Interviewer: What is the target?

Designer: A STAS/SEC14 domain-containing protein from Marinicauda, possibly just one domain of it. The site is mostly helical, a hydrophobic patch bordered by charged residues. All structures and outcomes here are computed, not measured.

Interviewer: The target sequence is: MTDSQSRVDRTYLEDIDAVLVTIEGRREPGDIDVVWPPIIEKLEKHGTHRMILDVRSAHYEFDLTTAIDVFMRVATPLTGLALAIVIRPDQREVGIVMKTATRAFWNEAKLHTSIEEAVDWLDS

The starting minibinder, our first parent, is: NRRREESREELREDMREFARVIVKVVREEGKGDEEDIEEVVRVLRKMIKGGFSLMPLFRFYFKLRDYFKNKKISLEEALEEFMEEAQ

Predicted structure:
Amino acid sequence: MTDSQSRVDRTYLEDIDAVLVTIEGRREPGDIDVVWPPIIEKLEKHGTHRMILDVRSAHYEFDLTTAIDVFMRVATPLTGLALAIVIRPDQREVGIVMKTATRAFWNEAKLHTSIEEAVDWLDS
Amino acid sequence: NRRREESREELREDMREFARVIVKVVREEGKGDEEDIEEVVRVLRKMIKGGFSLMPLFRFYFKLRDYFKNKKISLEEALEEFMEEAQ
């Protein structure tokens, strides 16, 4: 049984004033409730609202209906976030859900295929 | 203003992307009723043309989800109810 937090890396990138979050492994709907609060704490600790979320090594074990419910729940309290989402090509639909749920509330979000693209977007 | 036009077009593209997700969900949960899918697409097109935020699309999705769980009224009635509430 995989500890959901043990496969989440959170690193502050001083040069671009952003938190890089790397998600690995199988993800179940309840994982977000454990994973998300430490990410928010990291943003607050460094006084930043800029984040790169790299999900290329994650496997979301739920359908699109569940993804919409999960990511809307997480996004509801967010405001002022600039979220760069890094995906594999086969993750486009879940990526669209993540992006649009975030953008439905006073936030910016965009999909990328590499960390370099994400950094470039945050700097633009 | 060009910045406003660029922002509105970005919003419309986001709406189109999410609308395609909604249609996919309806197809996977629908039992092959082509008329239902056509009605859903018709409403989505109107919402995208009106194009002011993503939240109405999420509210529409949740209405469809509730419809598919219960089917106590016709999809047509559920869509009419949604359109009235959205005003």
């Amino acid at each position: 049984m995989t500890d959901s937090q043990s496969r989440v890396d959170r690193t502050y990138l001083e040069d671009i004033d952003a938190v890089l979050v790397t998600i690995e492994g199988r993800r179940e709907p309840g994982d977000i409730d454990v994973v998300w609060p430490p990410i928010i704490e990291k943003l607050e600790k460094h006084g930043t609202h800029r984040m790169i979320l790299d999900v290329r090594s994650a496997h979301y074990e739920f359908d699109l209906t569940t993804a919409i419910d999960v990511f809307m729940r997480v996004a509801t309290p967010l405001t002022g976030l600039a979220l760069a989402i890094v995906i594999r090509p086969d993750q486009r639909e879940v990526g669209i859900v993540m992006k649009t749920a975030t953008r439905a509330f006073w936030n910016e979000a965009k999909l990328h295929t590499s960390i370099e693209e994400a950094v470039d977007w945050l700097d633009s | 203003n060009r910045r406003r036009e660029e922002s509105r077009e970005e919003l419309r593209e986001d709406m189109r992307e999410f609308a395609r997700v909604i249609v996919k969900v309806v197809r996977e949960e629908g039992k092959g009723d082509e008329e239902d899918i056509e009605e859903v697409v018709r409403v989505l097109r109107k919402m995208i043309k009106g194009g002011f935020s993503l939240m109405p699309l999420f509210r529409f999705y949740f209405k469809l989800r509730d419809y598919f769980k219960n089917k106590k009224i016709s999809l047509e009635e559920a869509l009419e109810e949604f359109m009235e509430e959205a005003q």

How do they meet?

Designer: The binder's first and third helices cover target Ile68, Met72, Thr100 and Ala104, while its acidic residues face target Arg92, Lys99 and Arg103.

Interviewer: Take Arg4Thr+Val25Ile+Asp33Thr+Phe58Ile. Binder Arg4 and Asp33 make no lasting contact, Val25 grazes target Leu64 and Thr65, and Phe58 lies against target Ile68, Met72, Thr100, Ala101 and Ala104. What happens to binding?

Designer: Predicted binding holds steady, and the parent stays. Ile58 keeps only target Met72 and Thr100, but Ile25 settles against target Leu64, so gains may offset losses.

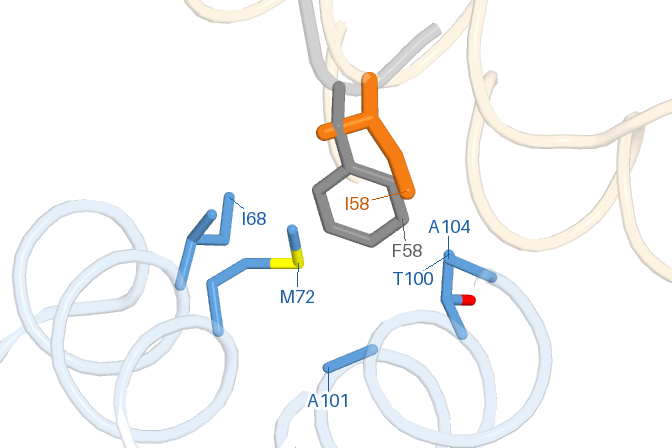
Phe58Ile near target Met72 and Thr100, with the old side chain gray, the new orange and target residues blue. These views use one predicted model apiece and draw its polar contacts as dashes; the discussion ignores those that don't recur across predictions.

Interviewer: In Glu10Gln+Val21Phe+Met55Phe+Phe62Lys, binder Glu10 pairs with target Arg103, Val21 skims the patch, and Met55 and Phe62 touch target Met72. Would you expect destabilisation?

Designer: Yes, the complex is likely much less stable. No reliable binding arrangement emerges, so contacts cannot single out a cause.

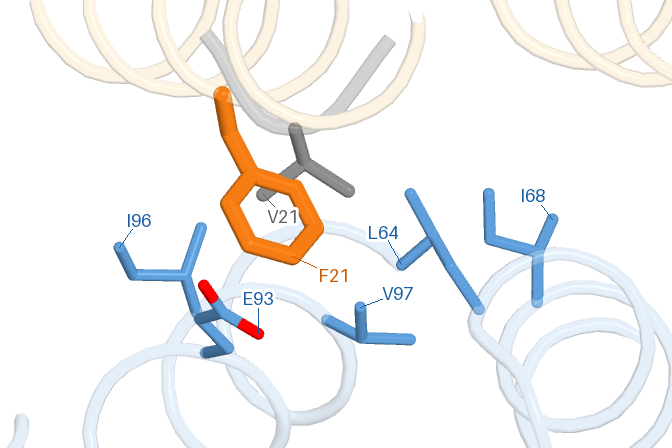
Val21Phe near target Leu64, Ile68 and Ile96.

Interviewer: Arg20Glu changes a first-helix residue with no lasting target contact. Its effect?

Designer: Positive, by prediction, and this candidate becomes the parent. Glu20 forms a salt bridge with target Arg92. Reversing the charge probably turns an unfavourable neighbour into a partner.

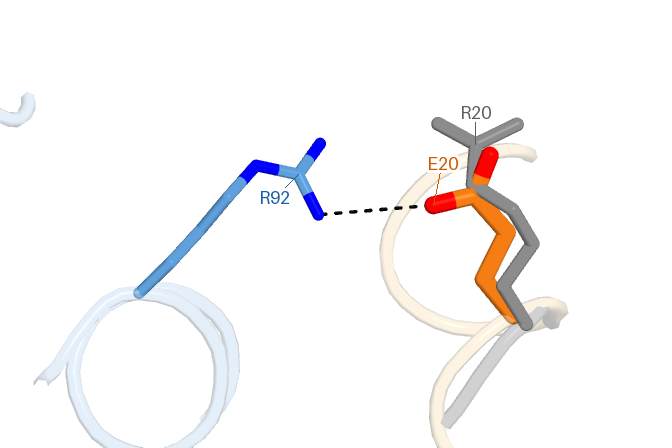
Arg20Glu beside target Arg92.

Interviewer: Glu10Tyr+Glu17Thr+Phe58Leu+Arg65Lys changes the ring on the patch and the binder's salt bridges: Glu10 to target Arg103, Glu17 to Arg92 and Lys99, and Arg65 to Asp69. What does that do?

Designer: It greatly weakens predicted binding. Lys65 keeps its bridge, but Tyr10 and Thr17 cannot, and Leu58 holds only target Met72. Lost charge pairing and poorer packing may both contribute.

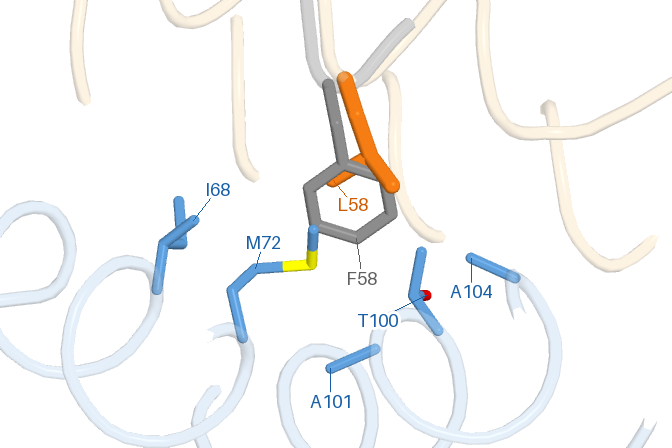
Phe58Leu near target Ile68, Met72 and Thr100.

Interviewer: Binder Arg65 touches target Thr65 and pairs with Asp69. Would Arg65Gln destabilise the complex?

Designer: No, stability likely stays the same, so the parent remains. Gln65 loses the bridge, while binder Glu29 gains a hydrogen bond to target Thr65. The bridge seems dispensable, perhaps because water competes for those charges.

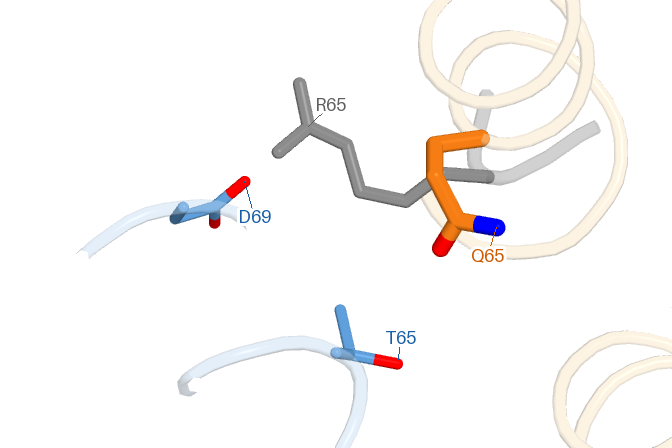
Arg65Gln beside target Thr65 and Asp69.

Interviewer: Phe58Ala replaces the ring spanning target Ile68 to Ala104. In a word?

Designer: Negative, and strongly so in the prediction. Ala58 only brushes target Met72. This isolated change suggests the patch needs hydrophobic bulk that a methyl group cannot supply.

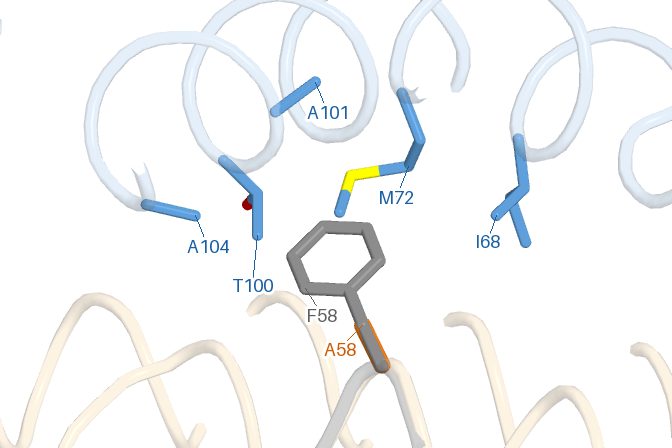
Phe58Ala near target Ile68, Met72 and Ala104.

Interviewer: Binder Tyr61 rests against target Thr65 and Ile68. What does Tyr61His do?

Designer: Nothing notable to predicted binding, and it isn't kept. His61 retains both neighbours, so a smaller flat ring apparently suffices.

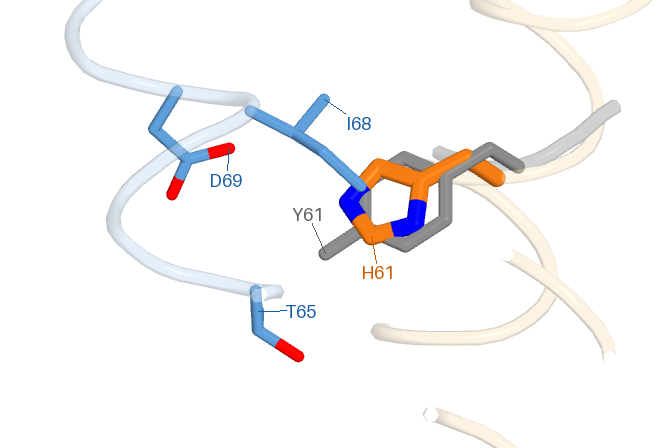
Tyr61His beside target Thr65, Ile68 and Asp69.

Interviewer: Glu10Gln+Glu17Gln+Leu54Gln+Phe58Tyr alters the acids facing the target's basic edge, the ring on the patch, and Leu54, which touches target Thr100, Arg103 and Ala104. Would that destabilise things?

Designer: Yes, likely by a wide margin. Gln17 hydrogen-bonds to target Lys99, and Tyr58 to target Thr100 and the Ala101 backbone. Those bonds probably cannot repay the lost salt bridges and Gln54's looser packing.

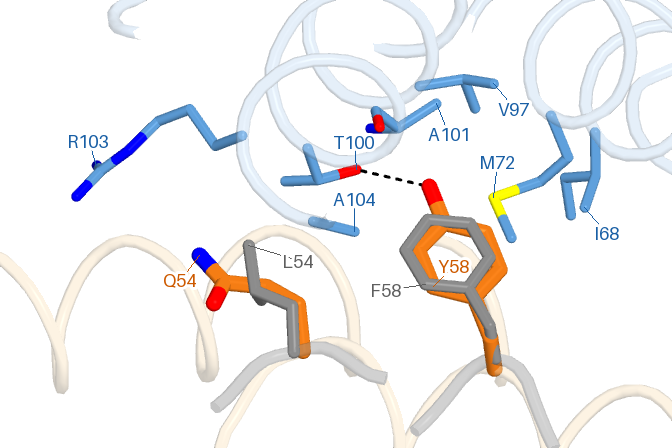
Phe58Tyr and Leu54Gln near target Thr100, Ala101 and Arg103.

Interviewer: Binder Glu17 bridges target Arg92 and Lys99 and touches Ile96. What's the effect of Glu17Asp?

Designer: Neutral in the prediction, leaving the parent in place. Asp17 preserves those contacts, so the shorter acid evidently still reaches.

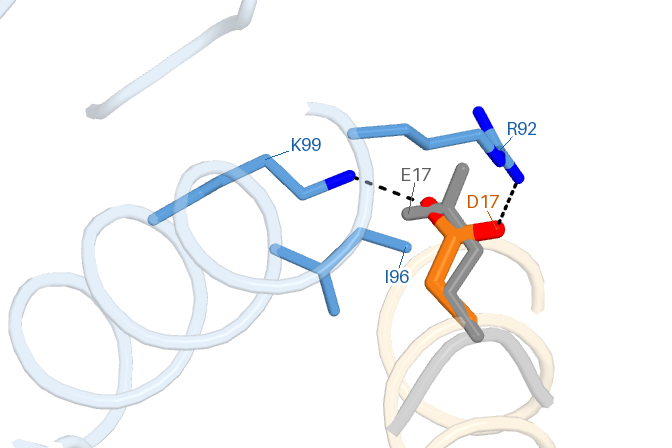
Glu17Asp beside target Arg92, Ile96 and Lys99.

Interviewer: What does Tyr61Leu do, replacing the ring against target Thr65 and Ile68?

Designer: It sharply weakens predicted binding. Leu61 keeps both neighbours, though binder Phe58 loses target Ala104. The contacts hardly explain so large a drop, but ring shape may matter.

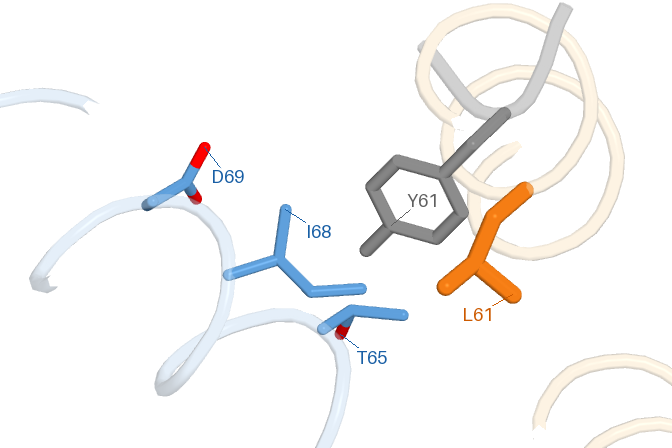
Tyr61Leu beside target Thr65, Ile68 and Asp69.

Interviewer: Asp14Gly+Lys24Arg+Phe58Tyr+Arg65Ser changes the ring on the patch and more binder bridges: Asp14 to target Lys99 and Arg103, Lys24 to Glu93, and Arg65 to Asp69. Would you expect destabilisation?

Designer: Yes, the complex is likely far less stable. Arg24 keeps its bridge and Tyr58 makes hydrogen bonds again, but Gly14 and Ser65 lose their charge pairs. Glycine may also loosen the helix, though no cause is isolated.

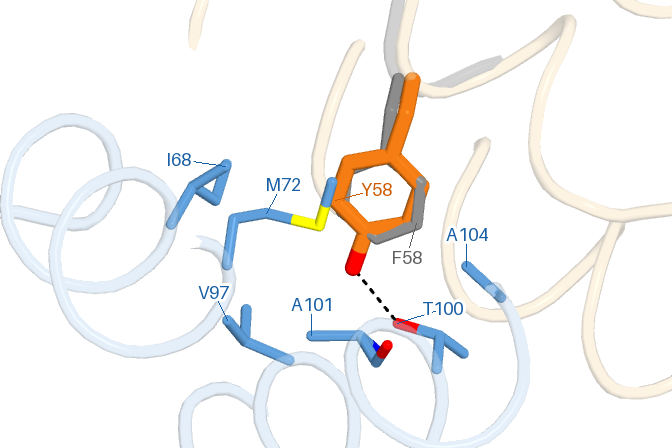
Phe58Tyr near target Thr100 and Ala101.

Interviewer: And Tyr61Val, at that same contact with target Thr65 and Ile68?

Designer: Strongly negative, as modelled. Val61 keeps target Ile68 but loses Thr65. With histidine tolerated and both aliphatic replacements poor, this spot seems to prefer a flat, partly polar ring.

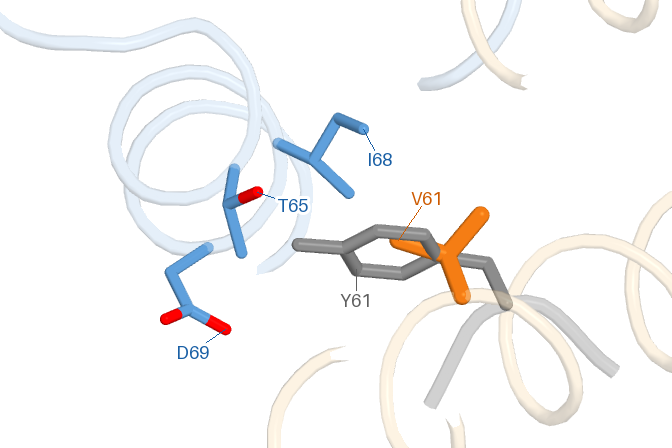
Tyr61Val beside target Thr65, Ile68 and Asp69.

Interviewer: Binder Glu10 pairs with target Arg103 but sits near the like-charged Glu108. What does Glu10Asn do?

Designer: Predicted binding holds steady, and the parent stays. Asn10 makes no lasting contact, so losing an attraction and a repulsion together may balance out.

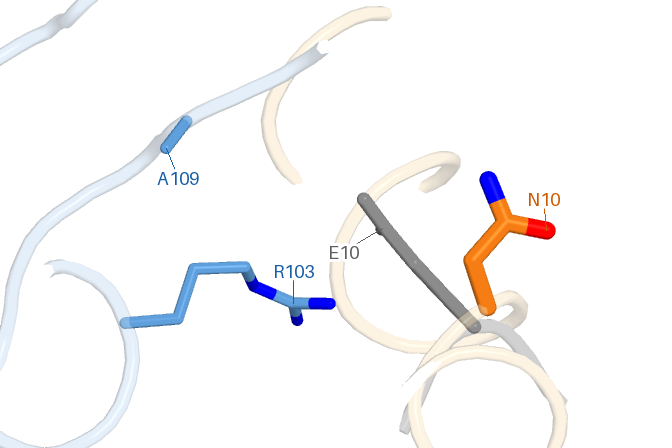
Glu10Asn near target Arg103 and Ala109.

Interviewer: In Leu11Ile+Asp14Glu+Phe58His+Tyr61His, binder Leu11 grazes target Arg103, Asp14 bridges Lys99 and Arg103, and both rings touch target Ile68. Would this destabilise the complex?

Designer: Yes, likely severely, and the binder's placement becomes uncertain. Tyr61His is tolerated alone, while polar His58 on the hydrophobic patch is a plausible but unproven cause.

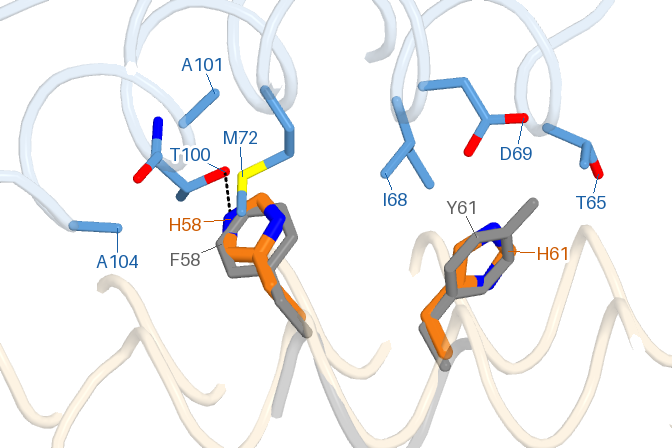
Phe58His and Tyr61His near target Thr65, Ile68 and Met72.

Interviewer: In Val21Tyr+Val25Gln+Phe58Gln+Arg65Tyr, the valines touch target Ile96 and Leu64 respectively, Phe58 covers the patch, and binder Arg65 pairs with target Asp69. In a word?

Designer: Negative, with a large predicted loss and no dependable docking. Putting polar glutamines at hydrophobic contacts may be responsible, but the changes cannot be separated.

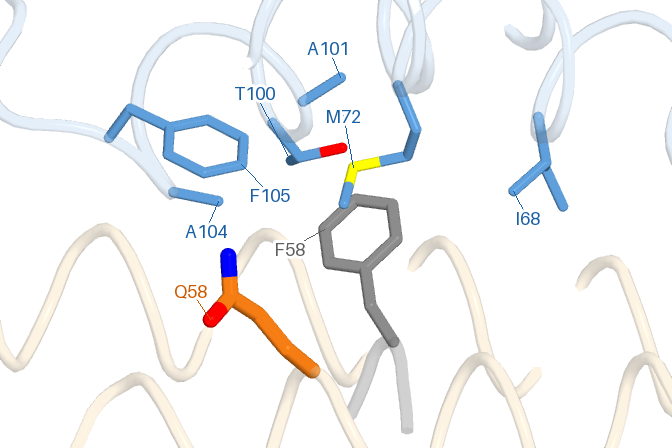
Phe58Gln laid onto the parent's pose, near target Ile68, Met72 and Thr100.

Interviewer: In Val25Ile+Gly30Phe+Phe60Leu+Tyr61His, binder Val25 touches target Leu64, Tyr61 meets target Thr65 and Ile68, and Gly30 and Phe60 lack lasting contacts. What happens to binding?

Designer: Predicted binding strengthens, and this becomes the parent. Ile25 and His61 keep those neighbours, Phe30 grazes target Thr65, and Leu60 stays clear. Binder Glu29 gains contact with target Asp63 and a hydrogen bond to the Leu64 backbone, although binder Lys24 loses its bridge. A closer fit at this edge may help, but no single change earns the credit.

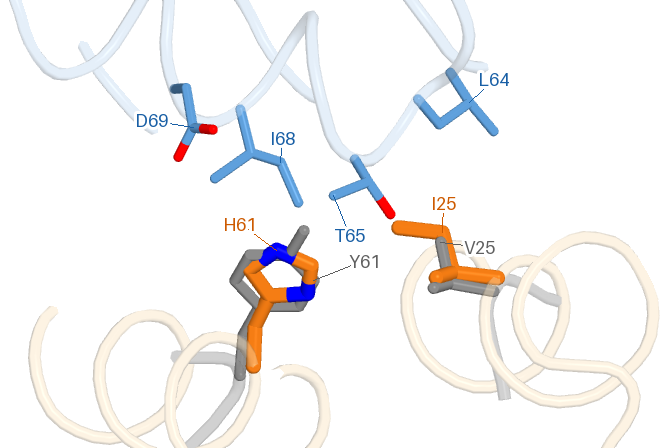
Tyr61His and Val25Ile near target Leu64, Thr65 and Ile68.

Interviewer: Binder Lys69, on the third helix, has no lasting target contact. Would Lys69Arg be destabilising?

Designer: No, stability is likely unchanged, and it isn't kept. Arg69 reaches target Asp63, but this peripheral salt bridge seems to add little.

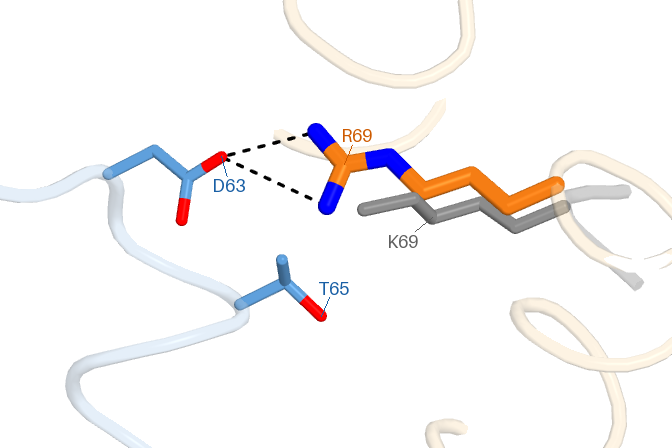
Lys69Arg near target Asp63 and Thr65.

Interviewer: In Arg2Phe+Phe18Met+Glu29Lys+Leu54Phe, binder Arg2 is free, Phe18 touches target Ile68, Ile96, Val97 and Thr100, Glu29 hydrogen-bonds to target Leu64 and Thr65, and Leu54 meets target Thr100, Arg103 and Ala104. The effect?

Designer: Neutral, as predicted, so the parent stands. Met18 and Phe54 preserve the packing, and Phe2 brushes target Glu108. Lys29 trades its hydrogen bonds for a bridge to target Asp63, perhaps an even exchange.

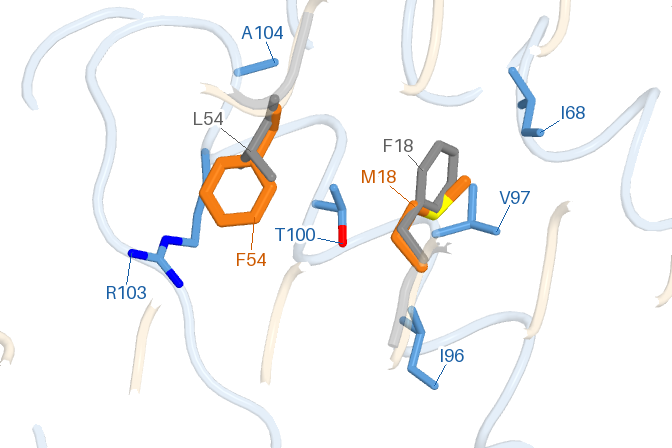
Phe18Met and Leu54Phe near target Ile96, Thr100 and Ala104.

Interviewer: Which design is best overall?

Designer: The one carrying Arg20Glu+Val25Ile+Gly30Phe+Phe60Leu+Tyr61His. It is predicted to bind far better than the start, with a confidently modelled interface.

Its sequence is: NRRREESREELREDMREFAEVIVKIVREEFKGDEEDIEEVVRVLRKMIKGGFSLMPLFRLHFKLRDYFKNKKISLEEALEEFMEEAQ

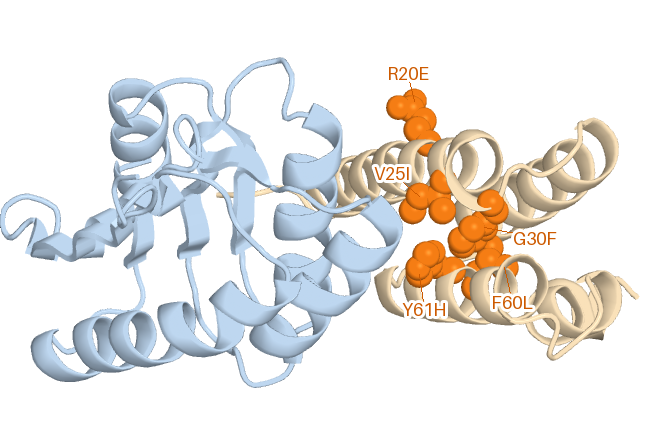
The final complex, target pale blue and binder pale orange, with side chains that differ from the start as orange spheres.

Interviewer: What does this target want from a binder?

Designer: The predictions favor hydrophobic bulk at binder position 58, with phenylalanine the safest choice, flanked by nonpolar residues at 18, 21, 25, 54 and 55. They favor tyrosine or histidine at 61, and acids at 14, 17 and 20 facing target Arg92, Lys99 and Arg103, though the acid at 14 is never changed alone. The bridges from binder positions 10 and 65 each look dispensable.

They argue against alanine at 58 and leucine or valine at 61. Less certainly, since these changes come only in combinations, they discourage polar side chains at 58 and removing several salt bridges at once.